# Nanobody variants against a RimI-like acetylase

The surface covered by the nanobody spanned helices, strand residues and loops of a ribosomal protein S18 acetylase RimI-like enzyme from Streptomycetaceae. It mixed hydrophobic patches with several arginines, and CDR3 supplied much of the contact. All structures and binding effects described here came from computation rather than measurement.

Target sequence: MEMRSRLEQANDNAAAFWLGQARVHGWEHIRSAGYTAVRCARDAADAHRVVITRPYGEAGELVAELTELFRTWGTVQLCLEDPYGGLDLARFGREASLQMAVMAREPEDASGLGISDRTAAGLTVDEVRDDEDLAAVERAVVEGFPVAARQPWVRGELLPPGLLTLPGYRAWLGRVDGRPAGGCMTYDDGETVGVYWVATLPEHRSQGIARAAVAEALAAHPGRVTTLVATLLGEPLYRRLGFTEQGVTRWWR

Starting nanobody: QVQLQESGGGLVQAGGSLRLSCAASGTIFEFDMIGWYRQAPGKQREWVAGIFLNGIANYADFVKGRFTISRDNAKNTVFLQMNSLKPEDTAVYYCNRDDPVDDDGDDPWGKGTQVTVSS

The predicted pose of the binder on its target:
């Protein structure tokens, strides 16, 4: 019996997460045996996405294929995730970025994990049920990951209305005294639940927002394996929530 | 691993100016925020301003128009220019690093730098 590794499950979930977004936005996409690519918008405003999902035999052949794709799509901004470390895109003007942990959590009880000594007294977390709350999560993502091309925040540009009507997409919004403070999203691909867009507004950092949002999302998916890609600073939080490293991914842009 | 060191505090008359420095050693990652915080005696520490690697800055309402945060990437240093100082700005000022998912703060707080504003 062949079982996908937790790394492969995480990569597959991420690829599917981006494909669903491509559907909502109307973006062109390619699904290959070893990667998924998404042409985020036709102009240069958004990064085109590539998720490498399987080990590649000949890295040079894959680099050549991807370079031709970028030329054809007119790719200016790129976010390529390489969890196998063999691609060299520098010759084509791309920059290697951070290596980040790909993490997974086994199905364990998540009760009480969302509260720490730092948790803000007025903090609540609710599952997003409408476009207004989705816009609040979007704002936390846009302002918490301040990519220059996405500033200032434009409602619906990153997370358009109707995204949560697609199968598998869910989101959570954290509020402090009724005011939006941060949130996250999950994507259930039928095998695992991926955690994405964990973000906190700059003025609400260190108040337990991210911890509470992720813990609520975990509790909403009992019995499920969960996956994510962790920033270096976020990795200790995810370890406290029971995530363990399954591999390391190199980002290219 | 980032280590942060505050400097530039002192005694100043109301209406005066000071420039605080936060020198960082080590790597600052994309979307890390270097934030300035302050704590007056008997009060909780409060966020003052933050700046990202790409220069995007955010400010608490109570410093609106009086303080400016900036960075010099070549020196790996963040500055807080404080103008039109008031006695209520008297506090120990700290810098610290956060990313969007950090709920506890991974870096320990430094000694801070004392700012005292006299009437």
């Amino acid at each position: 019996m062949e079982m996908r590794s937790r790394l492969e499950q995480a990569n597959d979930n991420a690829a599917a997460f981006w494909l669903g977004q491509a559907r909502v936005h109307g973006w062109e996409h390619i699904r290959s045996a070893g990667y998924t690519a998404v042409r985020c918008a036709r102009d240069a405003a958004d990064a085109h996405r590539v998720v490498i999902t399987r080990p590649y035999g000949e890295a040079g052949e894959l680099v050549a294929e991807l370079t031709e794709l970028f030329r054809t799509w007119g790719t200016v901004q790129l976010c390529l995730e390489d969890p196998y470390g063999g691609l060299d895109l520098a010759r084509f003007g791309r920059e290697a970025s951070l290596q980040m942990a790909v993490m997974a959590r086994e199905p364990e009880d998540a009760s009480g994990l969302g509260i720490s000594d730092r948790t803000a007294a007025g903090l609540t977390v609710d599952e997003v049920r409408d476009d207004e709350d989705l816009a609040a999560v979007e704002r936390a993502v846009v302002e918490g990951f301040p990519v220059a091309a996405r500033q200032p925040w434009v409602r619906g540009e990153l997370l358009p209305p109707g995204l949560l009507t697609l199968p598998g997409y869910r989101a959570w919004l954290g509020r402090v005294d009724g005011r939006p403070a941060g949130g996250c999203m999950t994507y259930d691909d039928g095998e695992t639940v991926g955690v994405y867009w964990v973000a906190t507004l700059p003025e609400h950092r260190s108040q337990g927002i991210a911890r509470a949002a992720v813990a609520e999302a975990l509790a909403a998916h009992p019995g499920r394996v969960t996956t994510l890609v962790a920033t270096l600073l976020g990795e200790p939080l995810y370890r406290r929530l029971g995530f363990t490293e399954q591999g390391v991914t190199r980002w290219w842009r | 691993q980032v280590q942060l060191q505050e400097s530039g505090g002192g005694l100043v008359q109301a209406g005066g100016s000071l420039r605080l420095s936060c020198a960082a050693s080590g790597t600052i990652f994309e979307f890390d925020m270097i934030g300035w915080y302050r704590q007056a005696p008997g009060k909780q520490r409060e966020w003052v301003a933050g700046i990202f690697l790409n220069g995007i800055a955010n400010y608490a309402d109570f410093v609106k128009g009086r303080f400016t945060i900036s960075r010099d990437n070549a020196k790996n240093t963040v500055f807080l220019q404080m103008n039109s100082l008031k006695p209520e700005d008297t506090a120990v000022y700290y810098c610290n690093r956060d990313d969007p998912v950090d709920d506890d703060g991974d870096d320990p707080w430094g000694k801070g730098t004392q700012v005292t504003v006299s009437s």

Numbering is sequential along each chain and follows no antibody scheme. Every edit was made in the nanobody and compared with the current lead, initially the starting design.

## 1. F52Y/D99E

The binder's Phe52, in CDR2, lay against target Pro146, Pro202 and Arg205. Its Asp99, in CDR3, touched Leu233 and hydrogen-bonded to Thr231 and the Gly234 backbone. Predicted affinity fell, and both edits were dropped.

Tyr52 retained only Pro146, whereas Glu99 kept the aspartate's contacts and added a backbone hydrogen bond to Arg205. Poorer packing around Pro202 may have contributed, but the edits were not separated here.

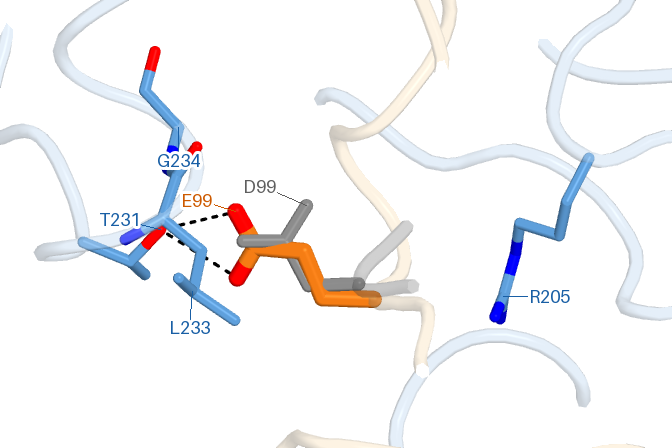
D99E is shown with target Arg205, Thr231, Leu233 and Gly234, the old side chain in gray, the new one in orange and target residues in blue. Dashes in these pictures mark polar contacts in a single prediction; the description keeps to bonds found in a majority of the models.

## 2. D104E

Asp104 in the binder's CDR3 formed salt bridges with target Arg211 and Arg240, and its backbone hydrogen-bonded to Arg118. Lengthening it was predicted to improve binding, and this variant became the current lead.

Glu104 kept both salt bridges, rested against Arg118 and hydrogen-bonded to Ser116. The extra methylene probably let the acid reach more of this basic patch.

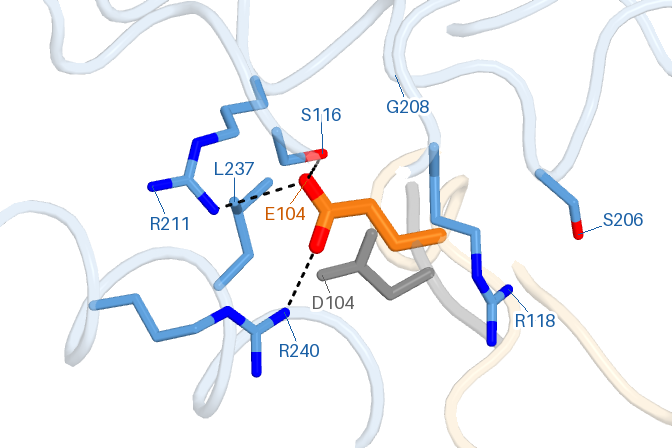
D104E is shown with target Ser116, Arg118, Arg211 and Arg240.

## 3. E104Q

This edit replaced the binder's Glu104, the partner of target Arg211 and Arg240, with a neutral amide of similar size. Predicted affinity fell, so glutamate stayed.

Gln104 still met Ser116 and Arg118 but formed neither salt bridge. Losing the charge without adding contacts at this position was the likely cost.

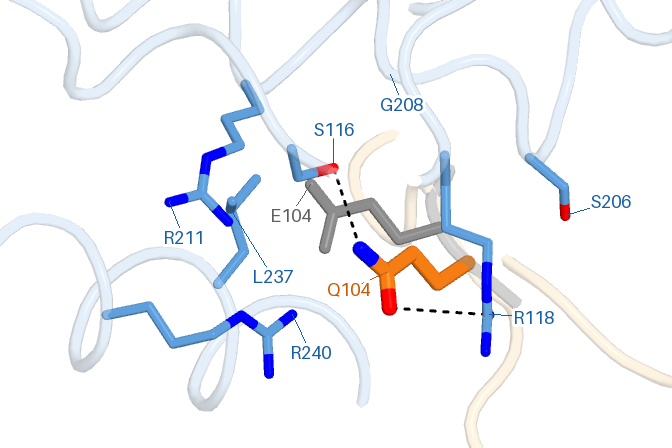
E104Q is shown with target Ser116, Arg118, Arg211 and Arg240.

## 4. F29N/D98S

In the current lead, Phe29 of CDR1 touched target Leu98 and Leu232, while Asp98 of CDR3 formed a salt bridge with Arg205. The pair of edits raised predicted affinity and was carried forward.

Asn29 kept the Leu98 contact, and Ser98 hydrogen-bonded to Arg205. Nearby, the binder's Phe31 gained target Met100 and Pro146. Better seating of that ring may have outweighed the lost salt bridge, though neither edit could be credited alone.

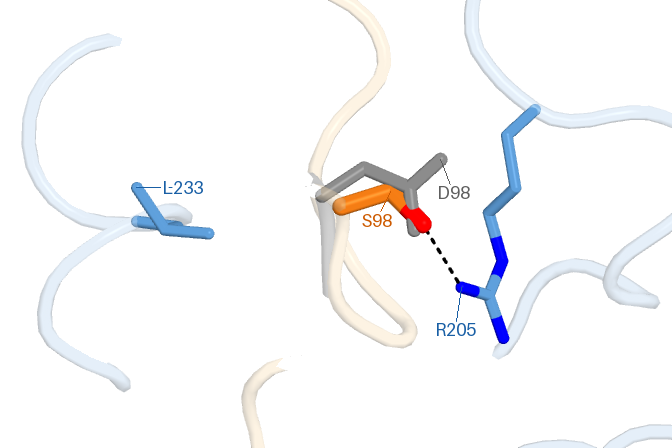
D98S is shown with target Arg205 and Leu233.

## 5. V101S/D107N

Both edits lay in CDR3, where Val101 sat against target Val198, Gly234 and Tyr238, and Asp107 had no stable contact. Predicted affinity rose, making this variant the current lead.

Ser101 stayed against Val198 and Tyr238 and added a hydrogen bond to Thr231, while Asn107 only grazed Leu233. The binder's Glu104 lost its salt bridge to Arg240. A small hydroxyl plausibly suited the partly polar recess at 101, although removing the charge at 107 may also have helped.

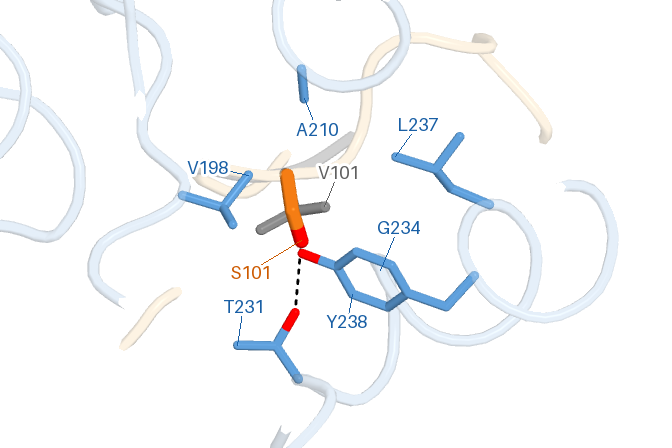
V101S is shown with target Val198, Thr231, Gly234 and Tyr238.

## 6. D99I/D103G

The binder's Asp99 hydrogen-bonded to target Thr231 and, through its backbone, to Arg205, besides touching Leu233. Asp103 leaned on Arg211 and Leu237. Replacing both was predicted to impair binding severely, and the lead was unchanged.

Ile99 kept only Leu233, and Gly103 made no lasting contact. Isoleucine has no side-chain oxygen to offer Thr231, and glycine may have loosened the loop, so either edit could have been costly.

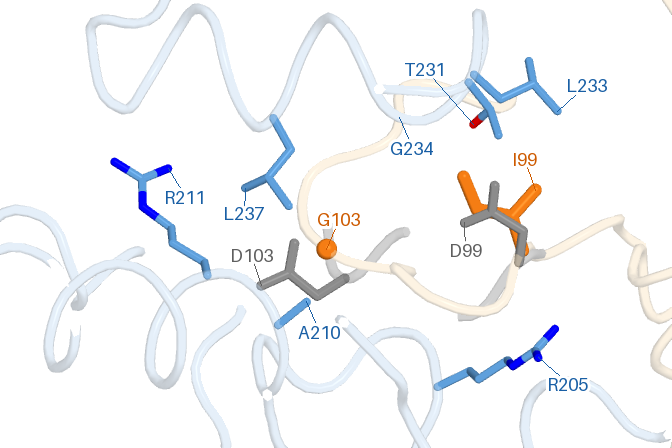
D99I and D103G are shown with target Arg205, Arg211, Thr231, Leu233 and Leu237.

## 7. E104Y

In the current lead, the only steady contact of the binder's Glu104 was a backbone hydrogen bond to target Arg118. With tyrosine there, predicted affinity was essentially unchanged, and glutamate was retained.

Tyr104 kept that bond, hydrogen-bonded to Ser116 and Thr119, and lay along Arg118, Gln207, Gly208 and Arg211. These contacts may simply have offset the loss of charge near the arginines.

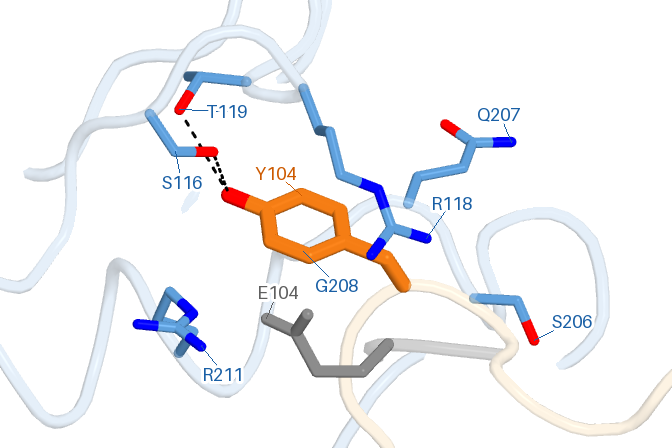
E104Y is shown with target Ser116, Arg118, Thr119, Gln207, Gly208 and Arg211.

## 8. F52P/R97Y

The binder's Phe52 spanned target Gly144, Pro146 and Pro202, and Arg97 in CDR3 touched Leu233. A large fall in predicted affinity followed, and neither edit was kept.

Tyr97 still met Leu233, but Pro52 reached only Pro146, and the binder's Ile56 and Asn58 lost their proline contacts. Removing the ring and constraining the backbone probably disturbed CDR2, though Tyr97 may have shared the cost.

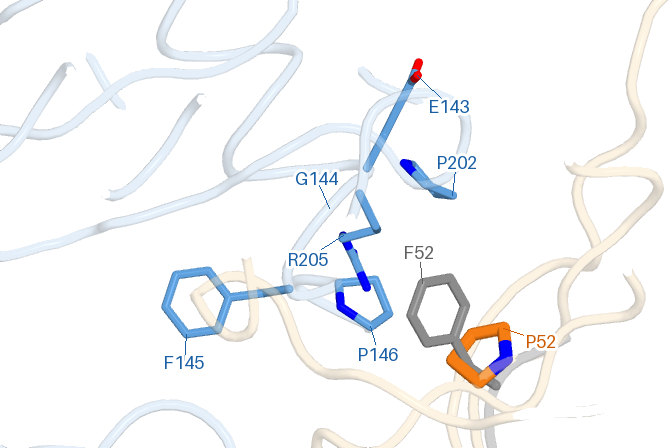
F52P is shown with target Gly144, Pro146 and Pro202.

## 9. N29K/S98R

Asn29 of the binder rested on target Leu98, and Ser98 hydrogen-bonded to Arg205. Making both positions basic was predicted to impair binding greatly, so the variant was discarded.

Lys29 touched Leu98 and Leu232. Arg98 hydrogen-bonded to Ser206 instead of Arg205 but still lay against that arginine. Repulsion between like charges and a lysine placed among leucines were both plausible penalties.

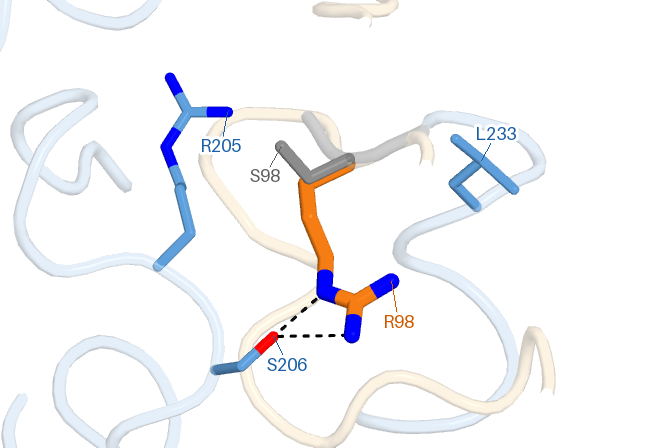
S98R is shown with target Arg205, Ser206 and Leu233.

## 10. N29R

Here the binder's Asn29, in contact with target Leu98, was changed alone. Predicted affinity fell sharply, and asparagine remained.

Arg29 met Leu232 instead of Leu98. The binder's Glu30 lost its hydrogen bond to Ser97, and Phe31 exchanged Met100 and Thr231 for Pro146 and Arg205. A long, charged side chain appeared to shift CDR1, consistent with the lysine variant.

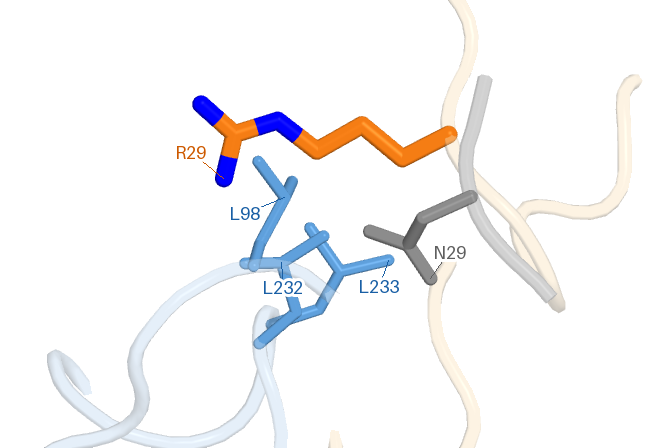
N29R is shown with target Leu98, Leu232 and Leu233.

## 11. F52L/S101Y

The binder's Phe52 covered target Gly144, Pro146 and Pro202, while Ser101 sat by Val198 and Tyr238 and bonded to Thr231. This combination lowered predicted affinity steeply and was not adopted.

Leu52 held only Pro146. Tyr101 touched Val198, Leu233 and Gly234 but lost Tyr238 and the hydrogen bond. Leucine may have been too small to span the prolines, and tyrosine too large for the recess.

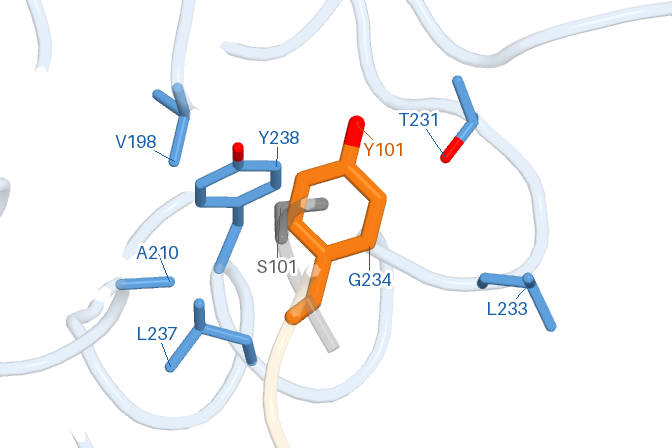
S101Y is shown with target Val198, Thr231, Leu233, Gly234 and Tyr238.

## 12. D99E

This edit, previously paired with F52Y, was now made alone at the binder's Asp99, which contacted target Arg205, Thr231 and Leu233. It was predicted to impair binding severely, and aspartate stayed.

Glu99 kept Thr231 and Leu233 and hydrogen-bonded to the Leu233 and Gly234 backbone, but lost the bond to Arg205. The binder's Phe52 and Pro100 both left Gly144. The longer side chain may have displaced the loop, although the contacts did not fully explain so large a fall.

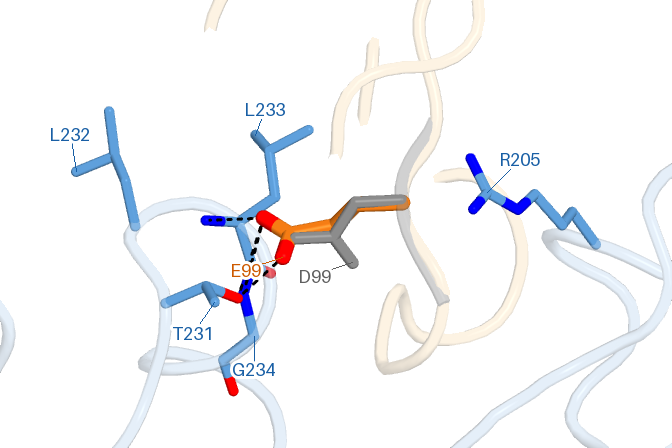
D99E is shown with target Arg205, Thr231, Leu233 and Gly234.

## 13. N29L/S101T

The binder's Asn29 touched target Leu98, and Ser101 contacted Val198, Tyr238 and Thr231. Predicted affinity fell with this pair, leaving the lead in place.

Leu29 met Leu232 rather than Leu98, and the neighboring Phe31 lost Met100 and Thr231. Thr101 kept Val198 and the Thr231 hydrogen bond but lost Tyr238. Either a shifted CDR1 or threonine's extra methyl group could have been responsible.

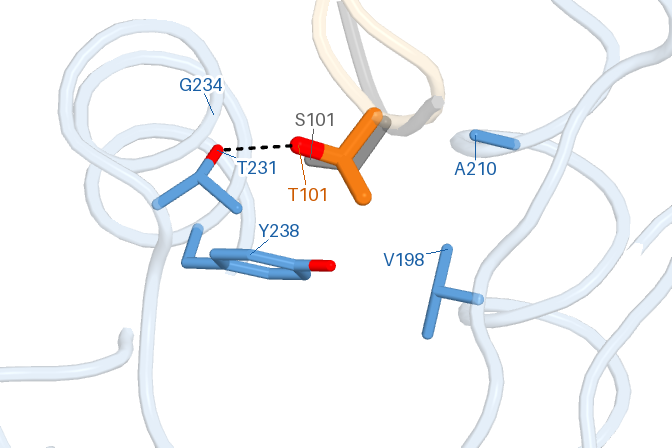
S101T is shown with target Val198, Thr231 and Tyr238.

## 14. F52N/R97I

These edits replaced the binder's Phe52, against target Gly144, Pro146 and Pro202, and Arg97, against Leu233. Predicted affinity fell drastically, and the variant was rejected.

The complex could not be modelled reliably, so no new contacts were assigned. Losing the aromatic surface at 52 was a plausible cause, but the effect of Ile97 remained unknown.

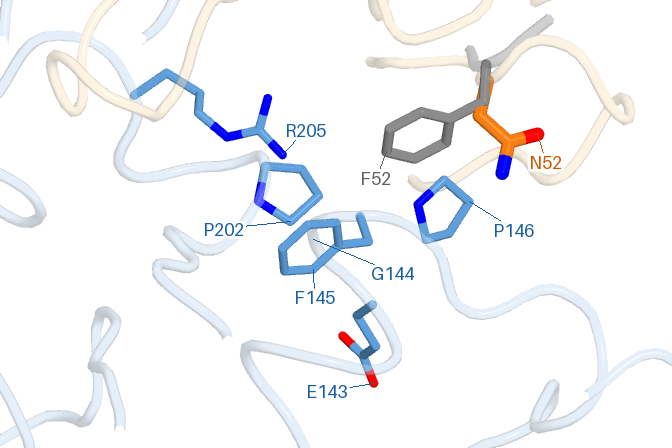
F52N is shown with target Gly144, Pro146 and Pro202, with the variant superimposed on the earlier design's pose.

## Final design and target preferences

The best design was variant 5, carrying F29N/D98S/V101S/D104E/D107N. Its predicted affinity was far above that of the starting nanobody, and its interface was modelled with confidence.

Final nanobody: QVQLQESGGGLVQAGGSLRLSCAASGTINEFDMIGWYRQAPGKQREWVAGIFLNGIANYADFVKGRFTISRDNAKNTVFLQMNSLKPEDTAVYYCNRSDPSDDEGDNPWGKGTQVTVSS

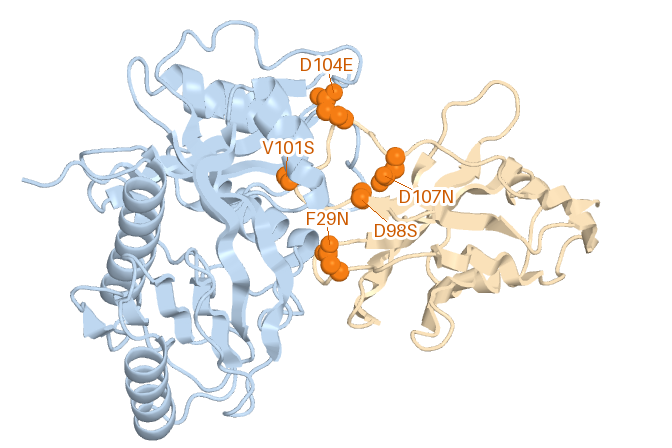
The whole final complex is shown with the target in pale blue, the binder in pale orange and side chains that differ from the start as orange spheres.

The predictions favored a compact CDR3 core: a short acid at binder position 99 bonding to target Thr231, with serines at 98 beside Arg205 and at 101 beside Val198 and Tyr238. Both serines arrived in paired edits, so their individual value was uncertain. The unedited Pro100 hydrogen-bonded through its backbone to Thr200. Toward the target's arginines, Asp103 lay against Arg211 and Asp106 paired with Arg240, while position 104 favored glutamate over aspartate or glutamine and tolerated tyrosine.

Aromatic rings carried the hydrophobic contacts, with the binder's Phe31 against target Leu98, Met100, Phe145 and Trp251, and Phe52 across Pro146 and Pro202. Asparagine at 29 was compatible with this arrangement, next to the salt bridge from binder Glu30 to target Arg253.

The predictions most clearly disfavored glutamate at 99 and arginine at 29. On the evidence of paired edits only, they also argued against replacing Phe52 or Arg97, removing the acids at 99 and 103, making position 98 basic or enlarging Ser101.